Q: What is the target, and where does the antibody sit on it? These are the sequences.

Target: MVEMDNLKPCPFCGGEVAIAEGGYRQTRWMYVTRGNKENRCNCYVIMESKTYNFDSSEKDKEKIKADLIEAWNKRIYKS

Starting Fv: VH: QVQLVQSGAEVKKPGSSVKVSCKASGGTFRNFFIHWVRQAPGQGLEWIGRIIVLNDSTNYNQKFKGRATITADKSTSTAYMELSSLRSEDTAVYYCARHNYRTTKDDEYWGQGTLVTVSS VL: QIQLTQSPSSLSASVGDRVTITCSASSSLSGLYWYQQKPGKAPKAWIYYTSTLASGVPSRFSGSGSGTDYTLTISSLQPEDFATYYCQQYYNDLVTFGGGTKVEIK

Predicted complex (target, then binder):
Amino acid sequence: MVEMDNLKPCPFCGGEVAIAEGGYRQTRWMYVTRGNKENRCNCYVIMESKTYNFDSSEKDKEKIKADLIEAWNKRIYKS
Amino acid sequence: QVQLVQSGAEVKKPGSSVKVSCKASGGTFRNFFIHWVRQAPGQGLEWIGRIIVLNDSTNYNQKFKGRATITADKSTSTAYMELSSLRSEDTAVYYCARHNYRTTKDDEYWGQGTLVTVSS
Amino acid sequence: QIQLTQSPSSLSASVGDRVTITCSASSSLSGLYWYQQKPGKAPKAWIYYTSTLASGVPSRFSGSGSGTDYTLTISSLQPEDFATYYCQQYYNDLVTFGGGTKVEIK
């Protein structure tokens, strides 16, 4: 639920997206993927953040999330 | 049940190539991070490289660049490691290991290993 | 690329002994991993993040360290602990294993 208000829907289908976390060992990343609501995206698109350490500060994680949201929301083609 | 089943043992001549397969069952293959590790008889573990199945992104130990090629076939849920220009020192057991790229859970699964013997 | 040096390369010990294995890195790490391997078997992840035991690992095992120097300790060696132990690090898409420490029965 957190950050969903700032996250634009999928640019291909208009469906809901959400942010999840992946990782391997101490390395972590966030990624935009299909959401959990009835109108969720079914395009299987993924956009990943830069990586961070599993014990990174909450401040650093929030910055990485904000940068991911900004990148996902950017639309360079105007149609 | 998550399982990694590797192809059978191989005997190869110097200068040839070998391609070892690693079939995954259980879980969602496109979410896997697949490592390849070898172990020469009586020796330690040596990392060869890995593939991120989702986008075929690979990274290799510098020692094996130019000789090793790691690939994945999503239609068969199978990863491959090919090693070319084989030498006797490439005789080893070759392992695949997998991690789910899209979770933070530290579950790691290993194949049974594939013995590759390089001899004239 | 980070190099890991394990010491000793092998040791002989008796059941009940306290065993300490070291792993030294060529540069500072944010954490270190340990594997146990028995002959003819694939390695098993044993200790995560320097000190976190993998599921099913007995409490007689412990890991510690920081920076470049890390240890695996077995407080009272049991028959099933005779194996080869490898340290491992993963950072920036590169994996390095230590050379291994074989723990044998005296």

A: The target is a restriction alleviation protein. The site covers its strand-and-loop stretch from E21 to W29, plus Y31, Y44, I46, E48, N53 and F54. Numbering is sequential along each chain. All structures and binding outcomes here are computer predictions, not measurements.

Q: What does light-chain Y49W do?

A: The tyrosine lies against target R25 and F54 and hydrogen-bonds to R28 and the R25 backbone. The variant ranks about the same, so the starting design remains the template, the best so far. Tryptophan covers target R25, Q26 and F54 without either bond. New contacts elsewhere may offset the lost ones.

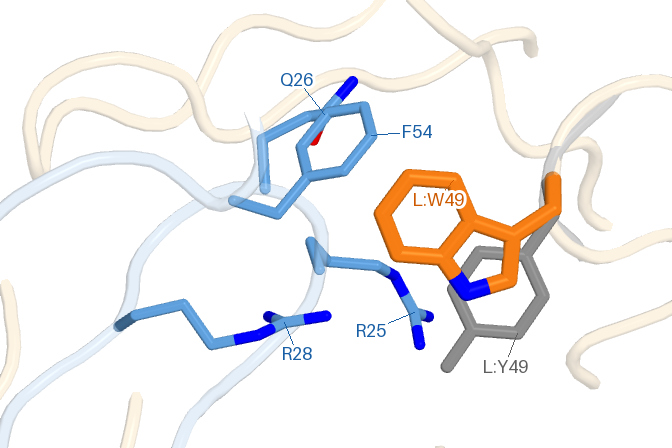
Light-chain Y49W near target R25, Q26, R28 and F54, with the old binder overlaid on the new pose (old side chain gray, new orange, target blue). Each close-up shows one of several predicted models, with close polar atoms joined by dashes; some don't hold up in repeat predictions, and the text doesn't count them.

Q: And heavy-chain L54Y/D106E?

A: L54 rests on target I46, while D106 only grazes target R25. The pair brings a predicted gain and becomes the template. Y54 keeps the I46 contact and bonds to the target's Y44 backbone. E106, one carbon longer than aspartate, forms a salt bridge with R25. Either mutation could be responsible.

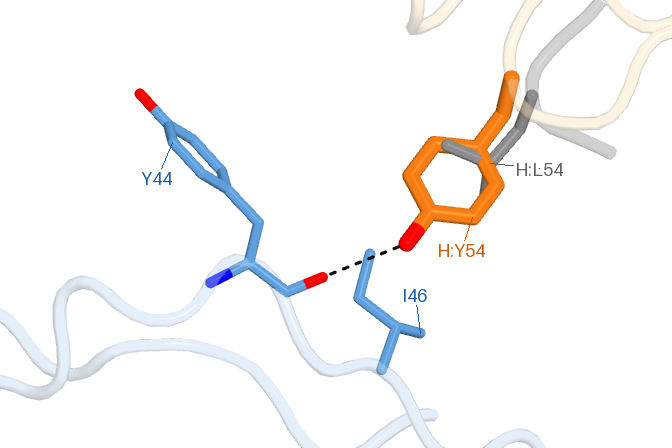
Heavy-chain L54Y beside target Y44 and I46.

Q: How does heavy-chain Y101P fare?

A: Y101 packs against target W29 and pairs its backbone with target G23. Proline ranks far worse and yields no reliable pose. Losing the aromatic ring and constraining the loop are plausible causes.

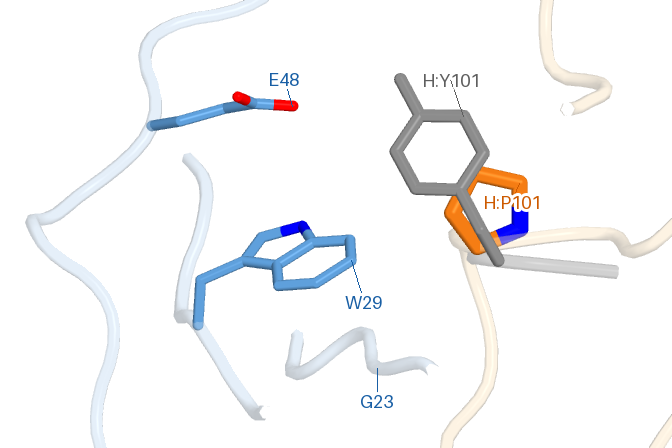
Heavy-chain Y101P with target G23, W29 and E48.

Q: What about heavy-chain R102G with light-chain Y49R?

A: R102 lies on target Y31 and I46, bonds to Y31 through its backbone, and forms a salt bridge with target E48. Y49 holds target R25, R28 and F54. The result is a predicted loss. Glycine keeps only the backbone bond, while R49 gives up both hydrogen bonds and brings positive charge near target R28. Lost packing and repulsion may both contribute.

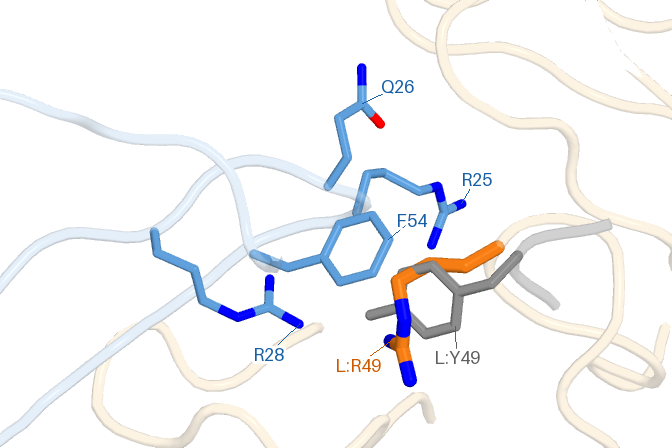
Light-chain Y49R with target R25, Q26, R28 and F54.

Q: And heavy-chain R102F alone?

A: This replaces the same arginine on target Y31, I46 and E48. It ranks far better and is the new template. Phenylalanine loses the salt bridge but retains the packing and backbone bond. Nearby, heavy-chain Y54 shifts its hydrogen bond to target E48, and heavy-chain Y101 trades its backbone bond from target G23 to W29. A nonpolar ring probably suits the Y31 and I46 surface better than a flexible, charged chain.

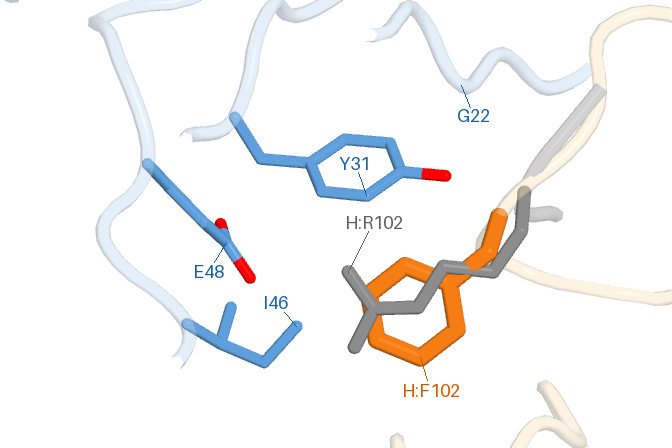
Heavy-chain R102F among target G22, Y31, I46 and E48.

Q: What comes of heavy-chain F33M with light-chain G31D?

A: F33 sits against target Y24, and G31 just brushes target Q26. There is a predicted gain, and both mutations carry forward. Methionine still contacts Y24, while aspartate only skims target Q26 and F54. These contacts do not explain the improvement.

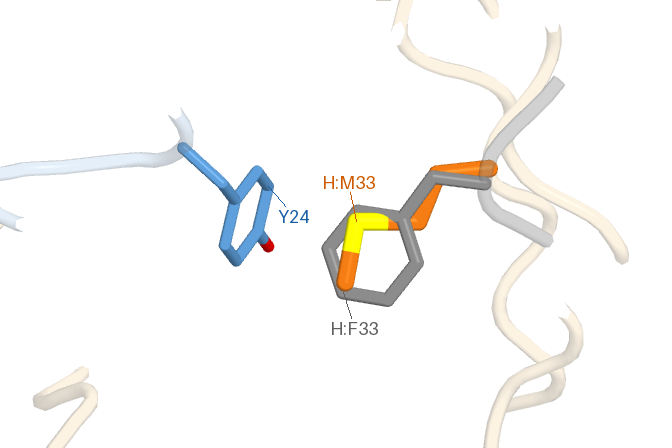
Heavy-chain F33M beside target Y24.

Q: How about heavy-chain F102Y with light-chain Y33F?

A: F102 rests on target Y31 and I46. Light-chain Y33 lies along target R25 and bonds to the side chain and backbone of Q26. The variant ranks worse. Light-chain F33 loses both bonds, while Y102 gains one to target E48 and heavy-chain Y54 loses its own to E48. The missing bonds, that exchange, or both could be the cost.

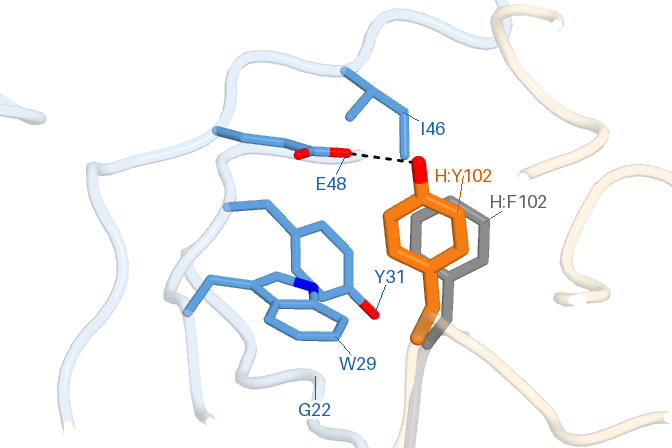
Heavy-chain F102Y among target G22, W29, Y31, I46 and E48.

Q: What happens with light-chain S30E?

A: Serine makes only glancing contact with target Q26 and N53. The ranking is essentially unchanged, and the template stays. Glutamate hydrogen-bonds to both, but perhaps those bonds merely replace ones it would make with water.

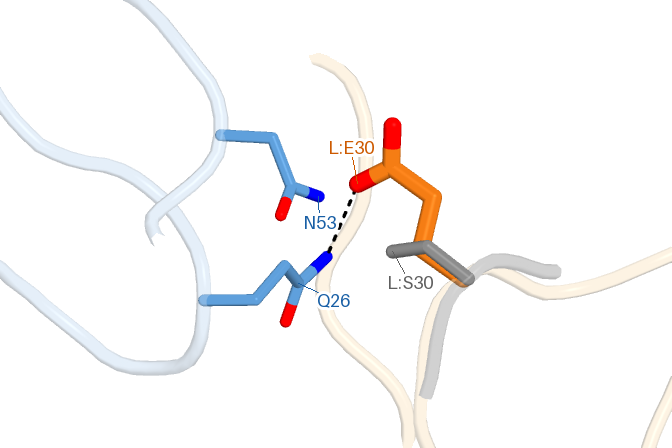
Light-chain S30E beside target Q26 and N53.

Q: And heavy-chain M33Y with light-chain Y49F?

A: M33 contacts target Y24. Y49 covers target R25, Q26 and F54, bonding to R28 and the R25 backbone. Together the mutations give a predicted loss. Both new rings preserve the packing, but F49 has no hydroxyl for those bonds. That may matter, although tryptophan lost them at little net cost, so the bulkier heavy-chain Y33 is also a suspect.

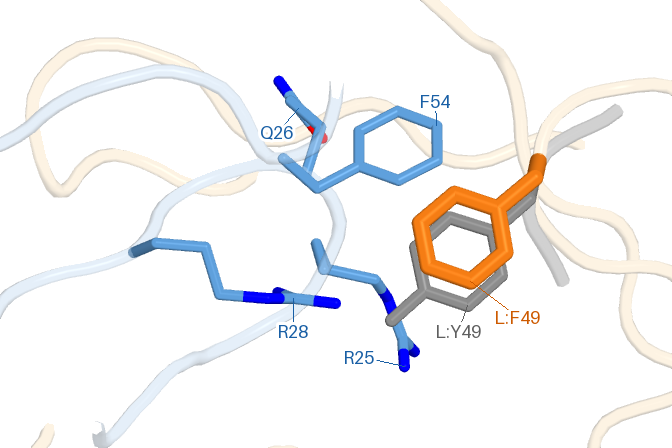
Light-chain Y49F with target R25, Q26, R28 and F54.

Q: What does heavy-chain Y101P do on the current template?

A: Y101 now lies against target W29 and E48, bonding to W29 through its backbone and to E48 through its hydroxyl. The variant ranks worse. Proline keeps the W29 contacts and adds a backbone bond to target G23, but loses E48. The tyrosine side chain seems to supply something backbone bonds cannot replace.

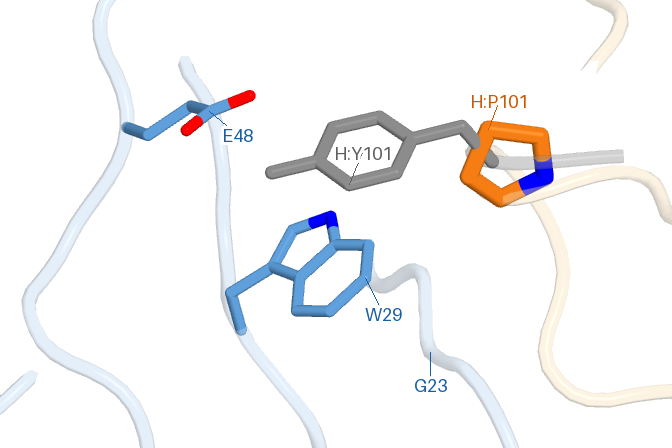
Heavy-chain Y101P near target G23, W29 and E48.

Q: What about heavy-chain T104Q with light-chain Y49A?

A: T104 nestles against target E21, G22 and R28, and Y49 spans target R25, Q26, R28 and F54. The predicted loss is large. Glutamine bonds to E21 and touches G22 but leaves R28. Alanine makes no lasting contact, and light-chain Y33 also loses a bond to target Q26. Stripping so much support from this loop probably explains the drop.

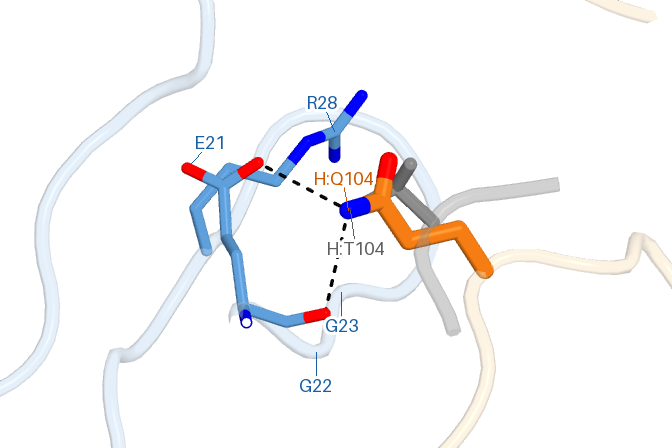
Heavy-chain T104Q with target E21, G22, G23 and R28.

Q: And heavy-chain T104N with light-chain Q88W?

A: T104 has those same contacts, and Q88 hydrogen-bonds to target R25. This variant ranks far worse, and its placement is too uncertain to read contacts from. Tryptophan might crowd R25, or asparagine might fit poorly where branched threonine sat.

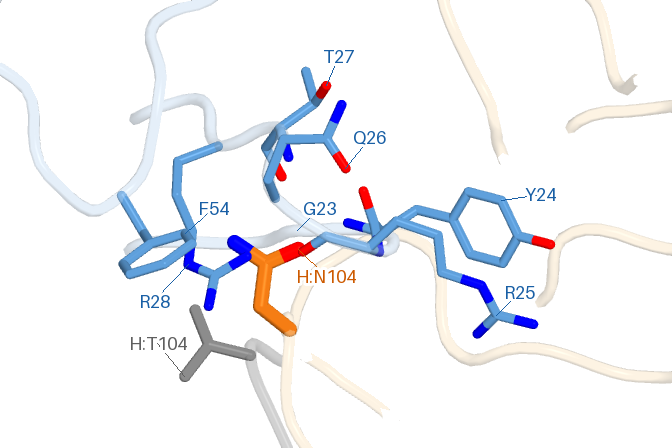
Heavy-chain T104N, overlaid on the template's pose, with target G23 through R28 and F54.

Q: How does heavy-chain F32Y/F102Y compare?

A: F32 has no consistent target contact, while F102 lies on target Y31 and I46. The pair brings a predicted loss. Y32 makes no stable contact either. Y102 again bonds to target E48, and heavy-chain Y54 switches from E48 to the target's Y44 backbone. The repeat suggests a hydroxyl at 102 is unfavorable, though neither variant isolates it.

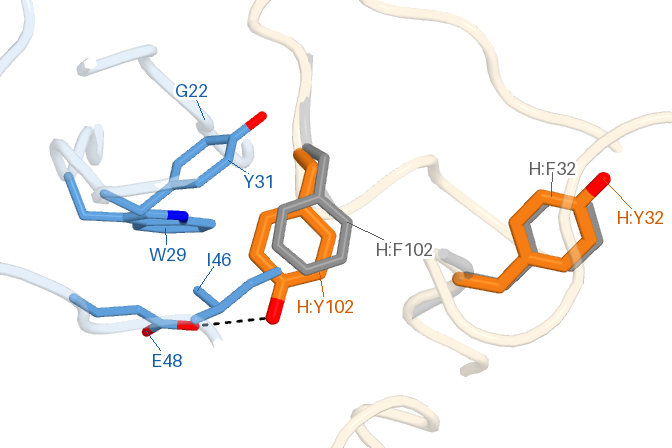
Heavy-chain F32Y/F102Y with target G22, W29, Y31, I46 and E48.

Q: What about heavy-chain N100S?

A: Asparagine scarcely reaches target G23. The variant ranks level with the template and is not kept. Serine is equally peripheral, which likely explains the tolerance, even though heavy-chain Y101 loses its backbone bond to target W29.

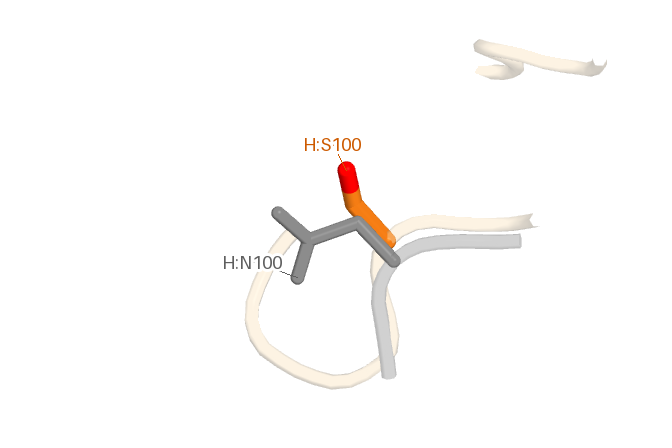
Heavy-chain N100S, with no target residue close enough to draw.

Q: And heavy-chain Y101D with light-chain Y48N?

A: Y101 engages target W29 and E48, while Y48, in the framework, grazes target R25. The outcome is a large predicted loss. N48 remains marginal. D101 keeps W29 and adds a backbone bond to target G23 but, like proline, loses E48. A short acid probably substitutes poorly for a ring near that glutamate, although Y48N may contribute.

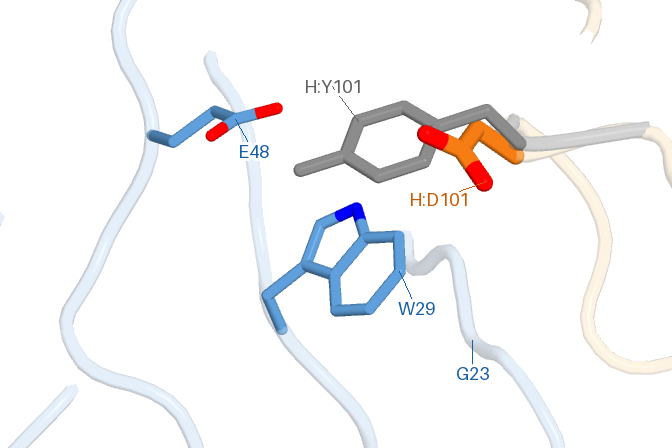
Heavy-chain Y101D with target G23, W29 and E48.

Q: Which design ranks best overall?

A: The one carrying heavy-chain F33M/L54Y/R102F/D106E and light-chain G31D. It ranks far better than the start, with a confidently predicted interface.

Its sequence: VH: QVQLVQSGAEVKKPGSSVKVSCKASGGTFRNFMIHWVRQAPGQGLEWIGRIIVYNDSTNYNQKFKGRATITADKSTSTAYMELSSLRSEDTAVYYCARHNYFTTKEDEYWGQGTLVTVSS VL: QIQLTQSPSSLSASVGDRVTITCSASSSLSDLYWYQQKPGKAPKAWIYYTSTLASGVPSRFSGSGSGTDYTLTISSLQPEDFATYYCQQYYNDLVTFGGGTKVEIK

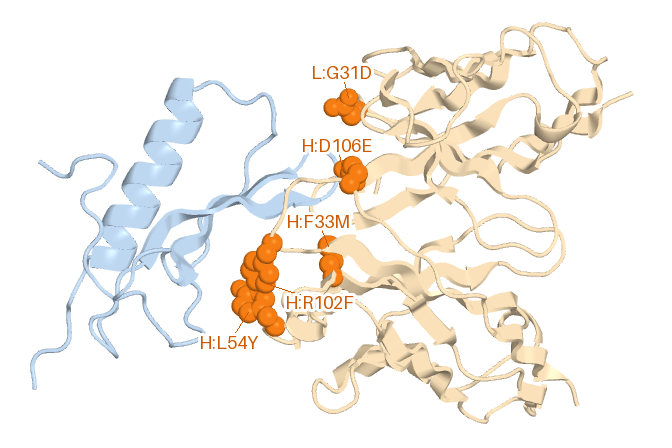
The whole final complex, target pale blue and binder pale orange, with side chains that differ from the start as orange spheres.

Q: So what does this target want from a binder?

A: The predictions most clearly favor a nonpolar ring at heavy-chain 102, against target Y31 and I46. Beside it they favor heavy-chain Y101 across target W29 and E48, with heavy-chain Y54 also reaching E48.

The best design surrounds target R25 with two acids, heavy-chain E106 and E108, and with light-chain Y33, Y35, Y49, Q88 and Y90, which supply rings and hydrogen bonds. Heavy-chain M33, H35 and H99 meet target Y24, and compact heavy-chain T104 fits against target E21, G22 and R28.

The predictions disfavor proline at heavy-chain 101. Less certainly, because the mutations come in pairs, they disfavor aspartate there, glycine or tyrosine at heavy-chain 102, amides at heavy-chain 104, a tiny or positive side chain at light-chain 49, and bulk at light-chain 88. Extra hydrogen bonds at the rim need not bring a predicted gain.